# Minibinder changes against a DUF192 domain-containing protein

The target is a DUF192 domain-containing protein from a Pseudomonadota bacterium.

Target sequence: MSVGALRLLTGILIAGYSGGAVSAQDALTVVRRDGVAIYYQIELVDDPGSRTRGLMWRESLPRRTGMYFDFGRPQRVRMWMRNTLIPLDMLFVSEPGVLVDIKRNTSPGSLRLVGPSQAVRYVLEINGGEASEFDFTIGDRFILSQRRDPVHAK

Starting binder sequence: EEEFDFDVEDFDIDEFDLEYVEDEEDRAILREVFAMPELTKSDFEEYASKFSGMGAIQILAALYKKNN

Folding the sequences together gives this model.
């Protein structure tokens, strides 16, 4: 056995955060125009690779969960259902956090490109039917809470 | 090199049809791109600045790869 003095550098722990794809800690609150708040647990995806993969190959999503895409700036966002196995609702959200368009019950596997003419920054993808179930409408507000450390439990 | 397609299966551009594009302005833009005999890196960057999202970028990347 040779000397296994490996040079695993412990000093440089972080090669850099590219904006990891997944955080079960993130919460998204949708405040409907009538004041009712609906809470989602979301995977925030804010890098090109994670946004491109999206929910591909997922066989299910738990209720009140979803994927929240952050494109970094307002732009013409177009989504499709390639390699997507479950129907989704797609909710298109402006930079101030306002819902501007909903594409309901998108067809699994569809290559159709959908999205609004308005520039948007975010897209929430959730189970098909949940936007209707919770009565999300244009003008609802989307509030992201990125939970690194709860300040205090009590 | 910044935008990647790793972990995403190669998209066969021959499966795509411009009728899949819902927005007429977007369809016109993509029709222009599909008519180009070559898509340079500068062309790709210009058209990518007009679109975003998992579908649009993958279509542009497939056209760029096919022509280069």
């Amino acid at each position: 056995m040779s000397v296994g003095a490996l040079r695993l550098l412990t000093g440089i722990l972080i090669a850099g955060y590219s904006g990891g794809a997944v955080s079960a800690q993130d919460a998204l609150t949708v405040v409907r125009r009538d004041g009712v708040a609906i809470y989602y647990q979301i995977e925030l995806v804010d890098d090109p690779g994670s946004r491109t993969r999206g929910l591909m190959w997922r066989e299910s999503l738990p209720r009140r969960t979803g994927m929240y895409f952050d494109f970094g700036r307002p732009q013409r966002v177009r989504m499709w259902m390639r390699n997507t196995l479950i129907p989704l609702d797609m909710l298109f959200v402006s930079e101030p956090g306002v819902l501007v368009d909903i594409k309901r019950n998108t067809s699994p596997g569809s290559l159709r490109l959908v999205g609004p003419s308005q520039a948007v920054r975010y897209v929430l993808e959730i189970n098909g039917g949940e936007a209707s179930e919770f009565d999300f409408t244009i003008g609802d507000r989307f509030i992201l809470s990125q939970r690194r450390d709860p300040v205090h439990a009590k | 090199e910044e935008e990647f397609d790793f972990d995403v299966e190669d998209f066969d551009i021959d499966e795509f049809d411009l009728e899949y594009v819902e927005d007429e302005e977007d369809r016109a833009i993509l029709r222009e791109v599909f008519a180009m005999p070559e898509l340079t890196k500068s062309d790709f960057e210009e058209y990518a600045s007009k679109f975003s999202g998992m579908g649009a970028i993958q279509i542009l990347a497939a056209l760029y790869k096919k022509n280069n």

All structures and effects described here are computed predictions, unconfirmed by experiment.

## The binder's acidic stretch and nearby helices

Step 1 combines Asp7→Lys, Glu22→Ser, Asp23→Glu and Gly55→Ala, which are predicted to render the binder far less sticky toward the target. In the parent sequence, Glu22 forms a salt bridge with target Lys103, and Asp23 pairs with target Arg76 and Arg78. Serine drops a charge and glutamate moves one outward, which may disturb these pairings, but the variant cannot be placed reliably on the target.

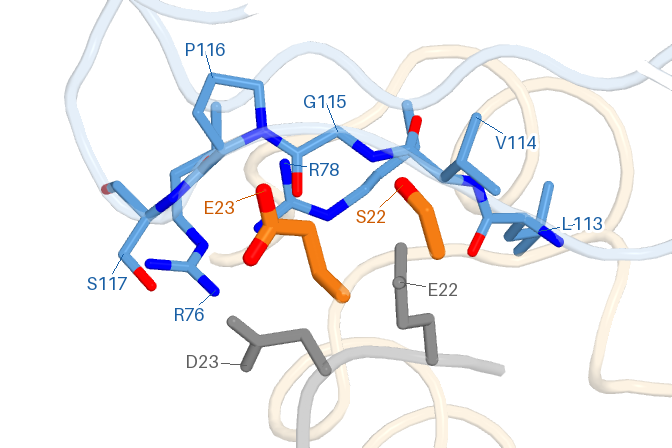
Glu22→Ser and Asp23→Glu are overlaid on the parent pose near target Arg76, Arg78 and Leu113, with old side chains gray, new ones orange and target residues blue. The close-ups each come from a single predicted structure, whose polar contacts are dashed; some don't hold up in repeat predictions, and the text doesn't count them.

For Gly55→Tyr in step 2, the computed binding verdict is strongly unfavorable. This helix 3 glycine only grazes target Arg78, Trp80 and Leu113. The variant has no dependable placement, suggesting that the parent's packing leaves no room for a ring.

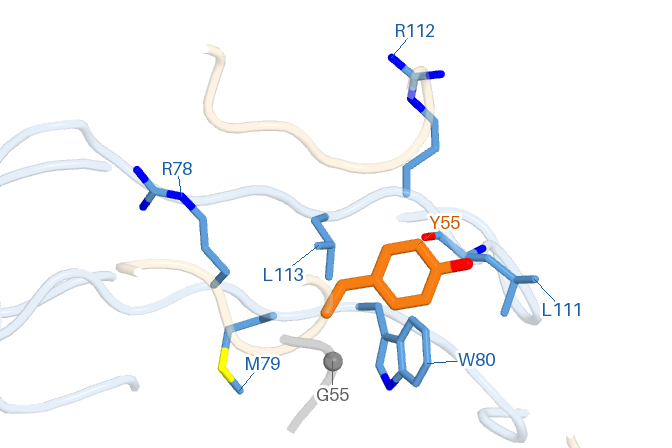
Gly55→Tyr is overlaid on the parent pose near target Arg78, Trp80 and Leu113.

In step 3, the Leu30→Phe variant is modelled to bind more favorably than the parent sequence. Leucine in helix 1 scarcely reaches target Leu113, whereas phenylalanine rests against it, plausibly burying more nonpolar surface. Binder Glu22 gains a salt bridge to target Arg112, while binder Phe16 loses its packing against Leu113. Phe30 is carried forward.

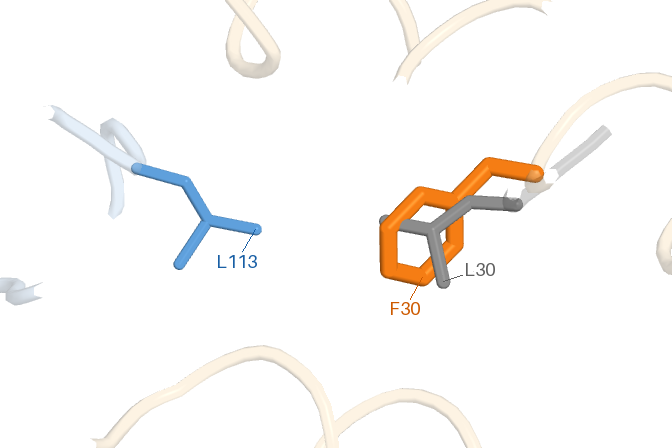
Leu30→Phe is shown beside target Leu113.

The predicted verdict on step 4, Asp10→Glu, Glu22→Asp, Asp23→Asn and Asp26→Asn, is greatly reduced binding. Binder Asp23 and Asp26 pair with target Arg76 and Arg78, and neutral amides cannot keep those salt bridges. Shortening Glu22 may also matter, though no clear bound arrangement emerges.

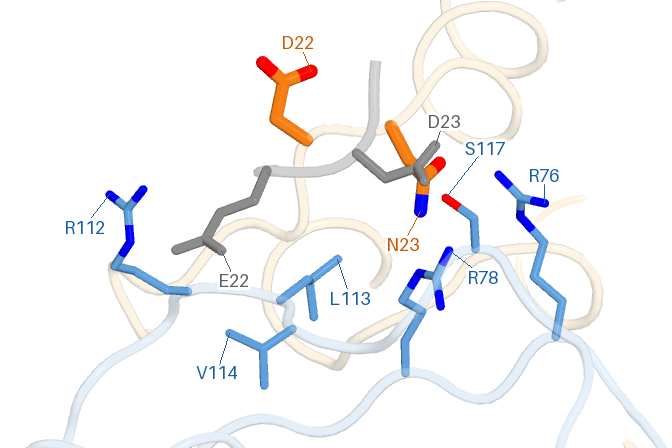
Glu22→Asp and Asp23→Asn are overlaid on the parent pose near target Arg76, Arg78 and Arg112.

## The surface around target Trp80 and its margins

With Phe11→Tyr, Glu25→Arg, Phe30→Leu and Met54→Thr in step 5, predicted affinity decreases sharply. Binder loop residues Phe11 and Met54 lie against target Trp80, and Glu25 pairs with target Arg76. The new contacts are unresolved, so added polarity, charge reversal or the loss of Phe30 could each contribute.

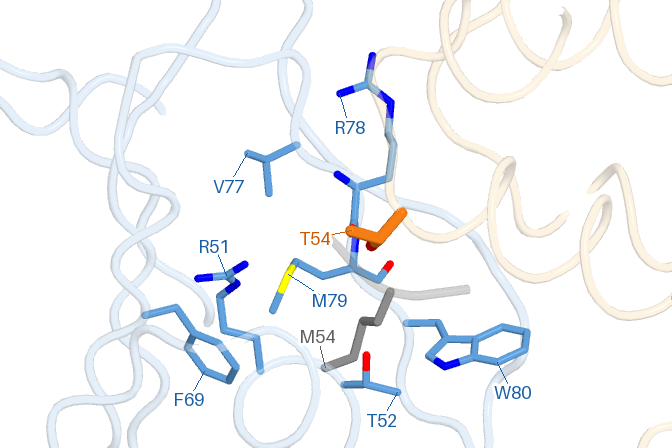
Met54→Thr is overlaid on the parent pose near target Thr52, Phe69, Met79 and Trp80.

Step 6 introduces Asp10→Trp, Phe11→Leu, Glu22→Met and Phe30→Leu, leaving the modelled binder much less sticky and without a settled position. The changes remove rings that cover target Trp80 and Leu113, along with the charge facing target Arg112. None is tested alone.

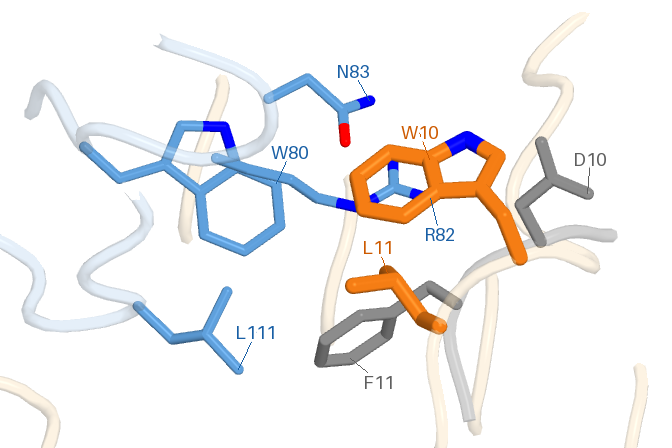
Phe11→Leu and Asp10→Trp are overlaid on the parent pose near target Trp80, Arg82 and Leu111.

For Glu25→Gln, Phe30→Asp, Ser52→Lys and Met54→Gln in step 7, the binding prediction is highly unfavorable. Binder Ser52 makes backbone hydrogen bonds with target Arg76 and Arg78, where lysine may be repelled. Polar residues also replace the nonpolar Phe30 and Met54, and their contacts remain uncertain.

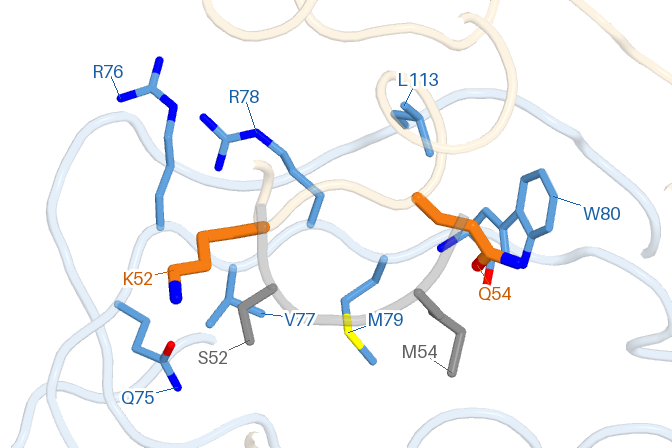
Met54→Gln and Ser52→Lys are overlaid on the parent pose near target Arg76, Arg78 and Trp80.

In step 8, the variant with Asp7→Glu, Glu15→Leu, Val21→Thr and Glu25→Ala is predicted to bind far less favorably than the parent sequence. Of these binder residues, only Glu25 has a firm contact, its salt bridge to target Arg76. Losing it is a possible cause, but no reliable complex is available to check this.

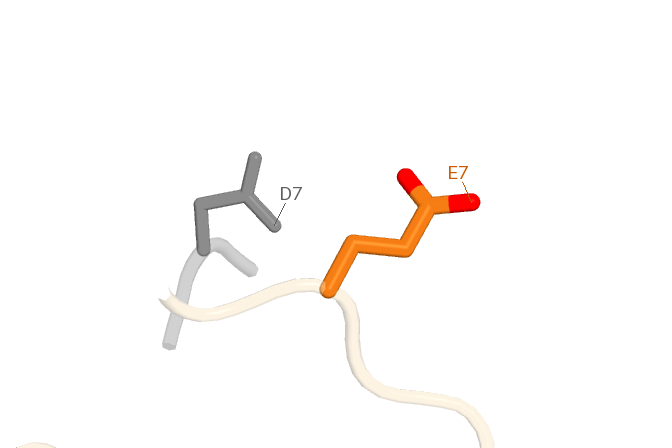
Asp7→Glu is overlaid on the parent pose, with no target residue close enough to draw.

The computed verdict on step 9, Arg27→Lys, Val33→Pro, Lys50→Arg and Ile59→Val, is much weaker binding. Binder Ile59 sits against target Trp80 and Leu113, while the others make little or no contact. Proline may disrupt helix 1, which would help explain why the variant finds no definite position.

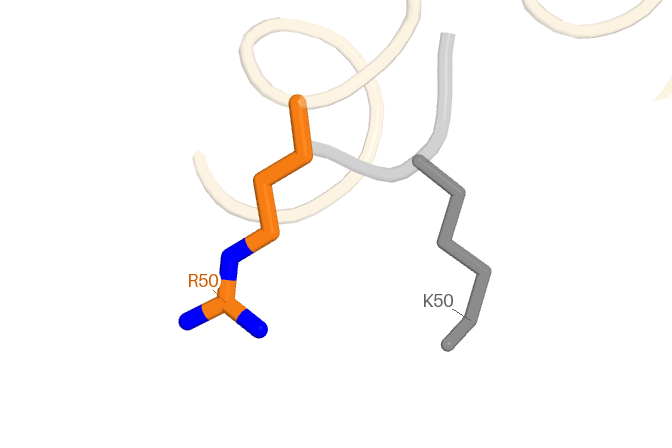
Lys50→Arg is overlaid on the parent pose, with no target residue close enough to draw.

As a result of Gly55→His in step 10, expected affinity falls steeply. Glycine brushes target Trp80 and Leu113, and the histidine variant has no trustworthy placement. As with tyrosine, crowding is plausible in this parent, where neighboring Met54 already lies against Trp80.

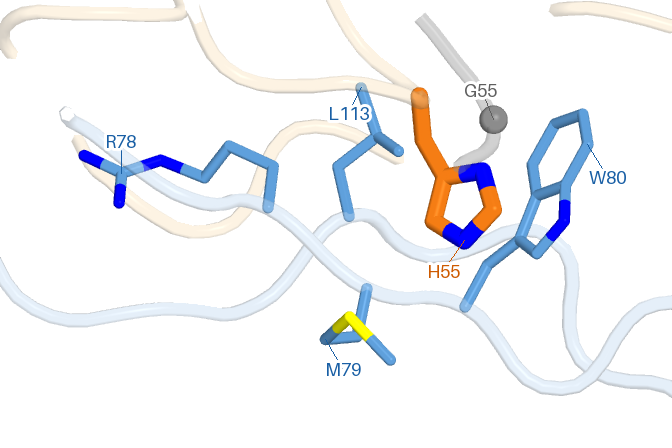
Gly55→His is shown with target Arg78, Met79, Trp80 and Leu113.

## The target loop from Leu111 to Leu113

Step 11 brings Glu19→Trp, Tyr20→Gln, Asp23→Glu and Glu25→Asn, which are predicted to make the binder far less sticky. Binder Tyr20 lies along target Leu111 and Arg112, while Asp23 and Glu25 pair with target Arg76. Disturbing those acids may be costly, but the new geometry is uncertain and the effects are inseparable.

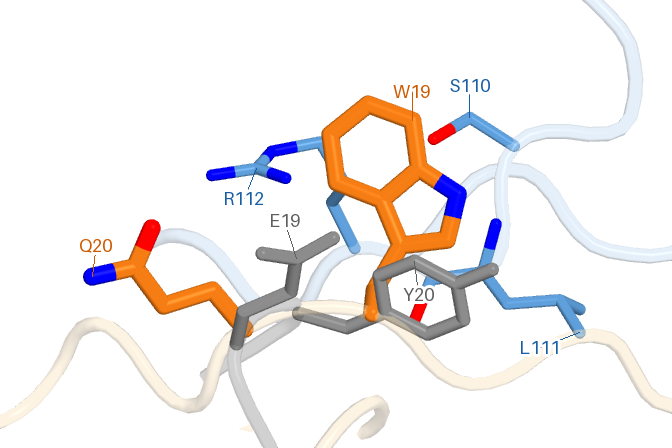
Tyr20→Gln and Glu19→Trp are overlaid on the parent pose near target Ser110, Leu111 and Arg112.

For Phe11→Ile, Glu22→Trp, Ser52→Leu and Ala56→Gln in step 12, the modelled binding verdict is strongly unfavorable. The binder gives up a ring against target Trp80 and a charge against target Arg112, and adds bulk near target Gln75 and Leu113. Any of these could underlie its poorly defined placement.

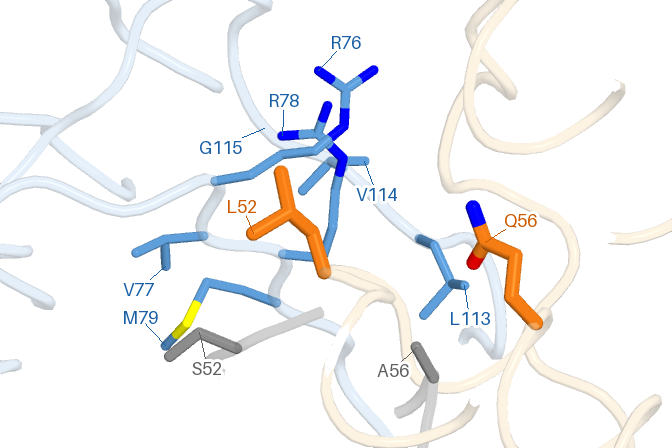
Ser52→Leu and Ala56→Gln are overlaid on the parent pose near target Arg76, Arg78 and Leu113.

In step 13, the Tyr20→Asp variant is computed to bind more favorably than the parent sequence. Aspartate preserves this loop position's packing against target Leu111 and Arg112 and its backbone hydrogen bond with Leu113. The ring thus appears dispensable, and an acid may suit nearby Arg112, although no salt bridge appears between them. Binder Asp10 also gains a backbone hydrogen bond to target Arg82. Asp20 is kept.

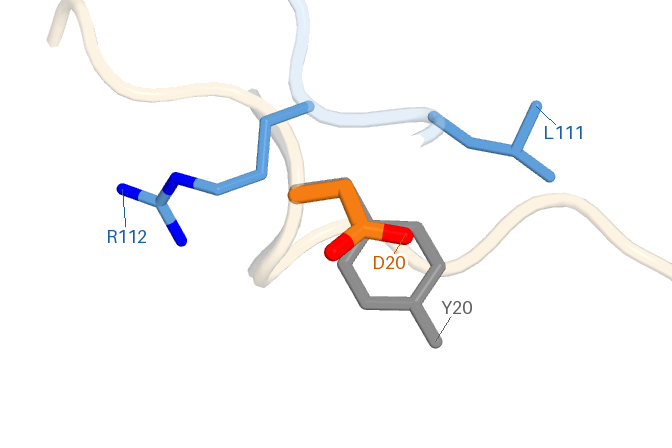
Tyr20→Asp is shown with target Leu111 and Arg112.

The predicted verdict on step 14, Asp10→Met, Glu19→Arg, Asp20→Ala and Glu25→Arg, is greatly reduced binding. Every change removes an acid, and arginines arrive at positions facing target Arg112 and Arg76. Repulsion is a reasonable inference, although the variant's contacts cannot be assigned.

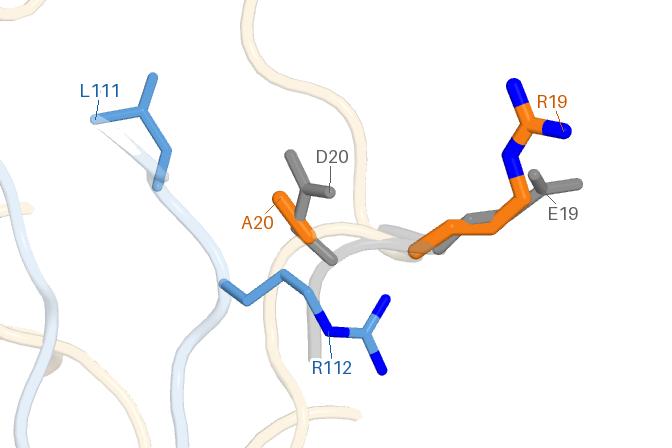
Asp20→Ala and Glu19→Arg are overlaid on the parent pose near target Leu111 and Arg112.

## Binder helix 3 and the preceding loop

With Lys50→Arg, Phe51→Tyr, Met54→Gly and Gln58→Glu in step 15, predicted affinity increases. Binder Gly54 keeps the backbone hydrogen bond with target Arg78 but surrenders methionine's packing against target Thr52, Phe69, Met79 and Trp80. Like their predecessors, Arg50 grazes target Arg76, Tyr51 lies against Arg76 and Arg78, and Glu58 rests on Trp80. The binder shifts position, and these contacts do not explain the gain. All four changes enter the parent sequence.

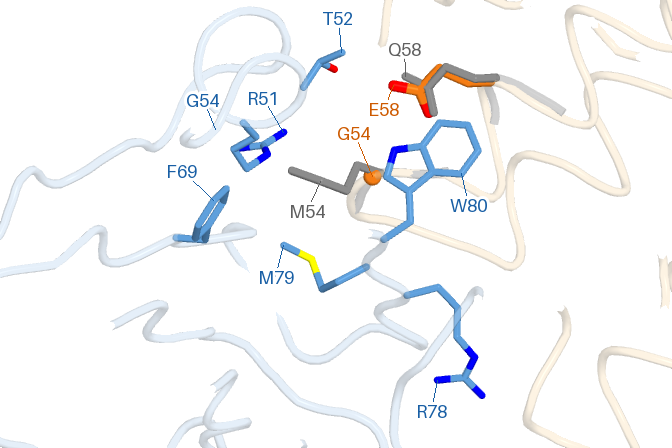
Met54→Gly and Gln58→Glu are shown with target Thr52, Phe69, Arg78, Met79 and Trp80.

Step 16 combines Leu18→Glu, Glu46→Lys, Gly55→His and Ile59→Val, which render the modelled binder stickier. The binder shifts again, and His55 nestles against target Thr52, Met79 and Trp80, hydrogen bonding to Trp80 and pairing backbones with Arg78. Binder Val59 retains isoleucine's contact with Trp80, while positions 18 and 46 have no steady contact before or after.

Histidine alone is unfavorable in step 10, so removing Met54 may have freed the surface it now occupies. The accompanying changes prevent crediting His55 alone, and all four are carried forward.

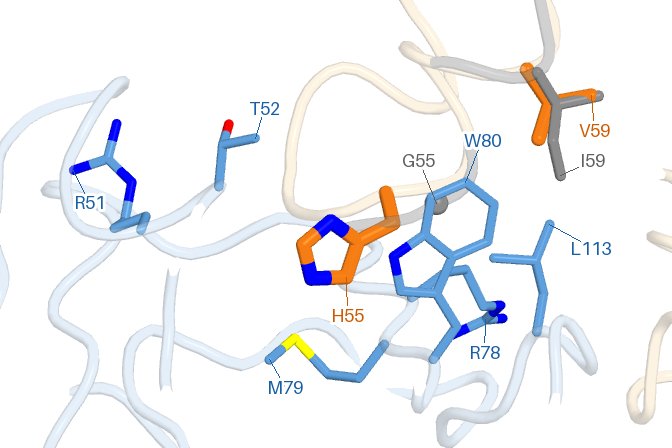
Gly55→His and Ile59→Val are shown with target Thr52, Arg78, Met79 and Trp80.

For Asn67→Gln in step 17, the computed binding verdict is essentially neutral. Neither amide makes a lasting target contact from the end of helix 3, and the parent sequence keeps Asn67.

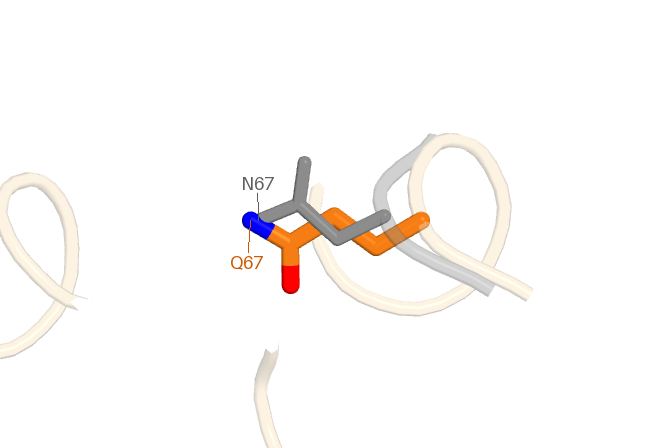
Asn67→Gln is shown with no target residue close enough to draw.

In step 18, the variant with Arg50→Lys, Gly54→Met, His55→Ile and Glu58→Gln is predicted to bind far less favorably than the parent sequence. Isoleucine cannot reproduce histidine's side-chain hydrogen bond to target Trp80, and the restored methionine may compete with it for space. No credible placement emerges, as in the earlier variants that pair Met54 with a side chain at position 55.

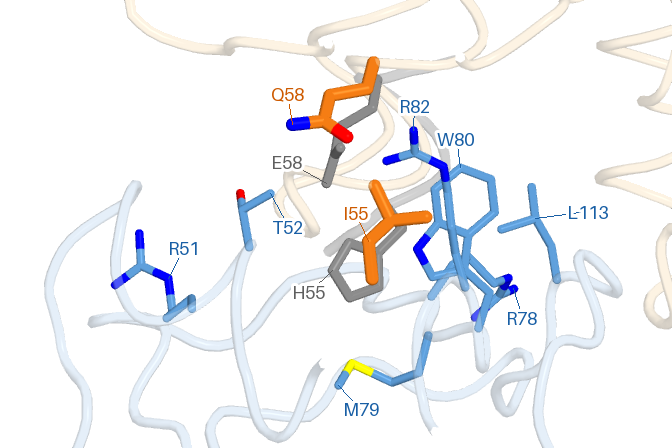
His55→Ile and Glu58→Gln are shown with target Thr52, Met79, Trp80 and Arg82.

## The whole interface

The best design comes from step 16 and is predicted to bind far better than the start. It accumulates the changes of steps 3, 13, 15 and 16.

Final binder sequence: EEEFDFDVEDFDIDEFDEEDVEDEEDRAIFREVFAMPELTKSDFEKYASRYSGGHAIEVLAALYKKNN

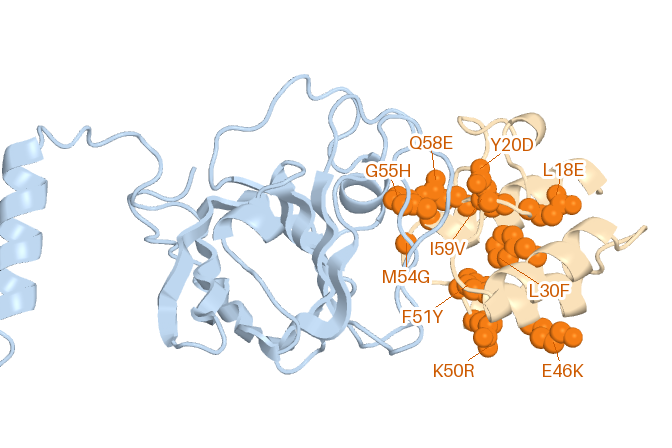
The final complex shows the target in pale blue and the binder in pale orange, with side chains that differ from the start as orange spheres.

The predictions favor acids facing this target's basic surface. In the final design, binder Glu22 pairs with target Lys103, Asp23 with Arg76, and Asp26 with Arg76 and Arg78. Aspartate is also preferred to tyrosine at binder position 20, beside target Arg112. Backbone hydrogen bonds join binder Asp20 and Glu22 to target Leu113, and binder Gly53 and His55 to target Arg78.

They also favor covering the target's nonpolar side chains, with binder Phe16 and Phe30 on Leu113, and binder Phe11, His55, Glu58 and Val59 around Trp80. His55 is favored only in a background that includes Gly54. The patterns to avoid, inferred mostly from combined changes, are neutralizing or reversing the interface acids, removing the rings at binder positions 11 and 30, placing proline in helix 1, and enlarging position 55 while Met54 remains.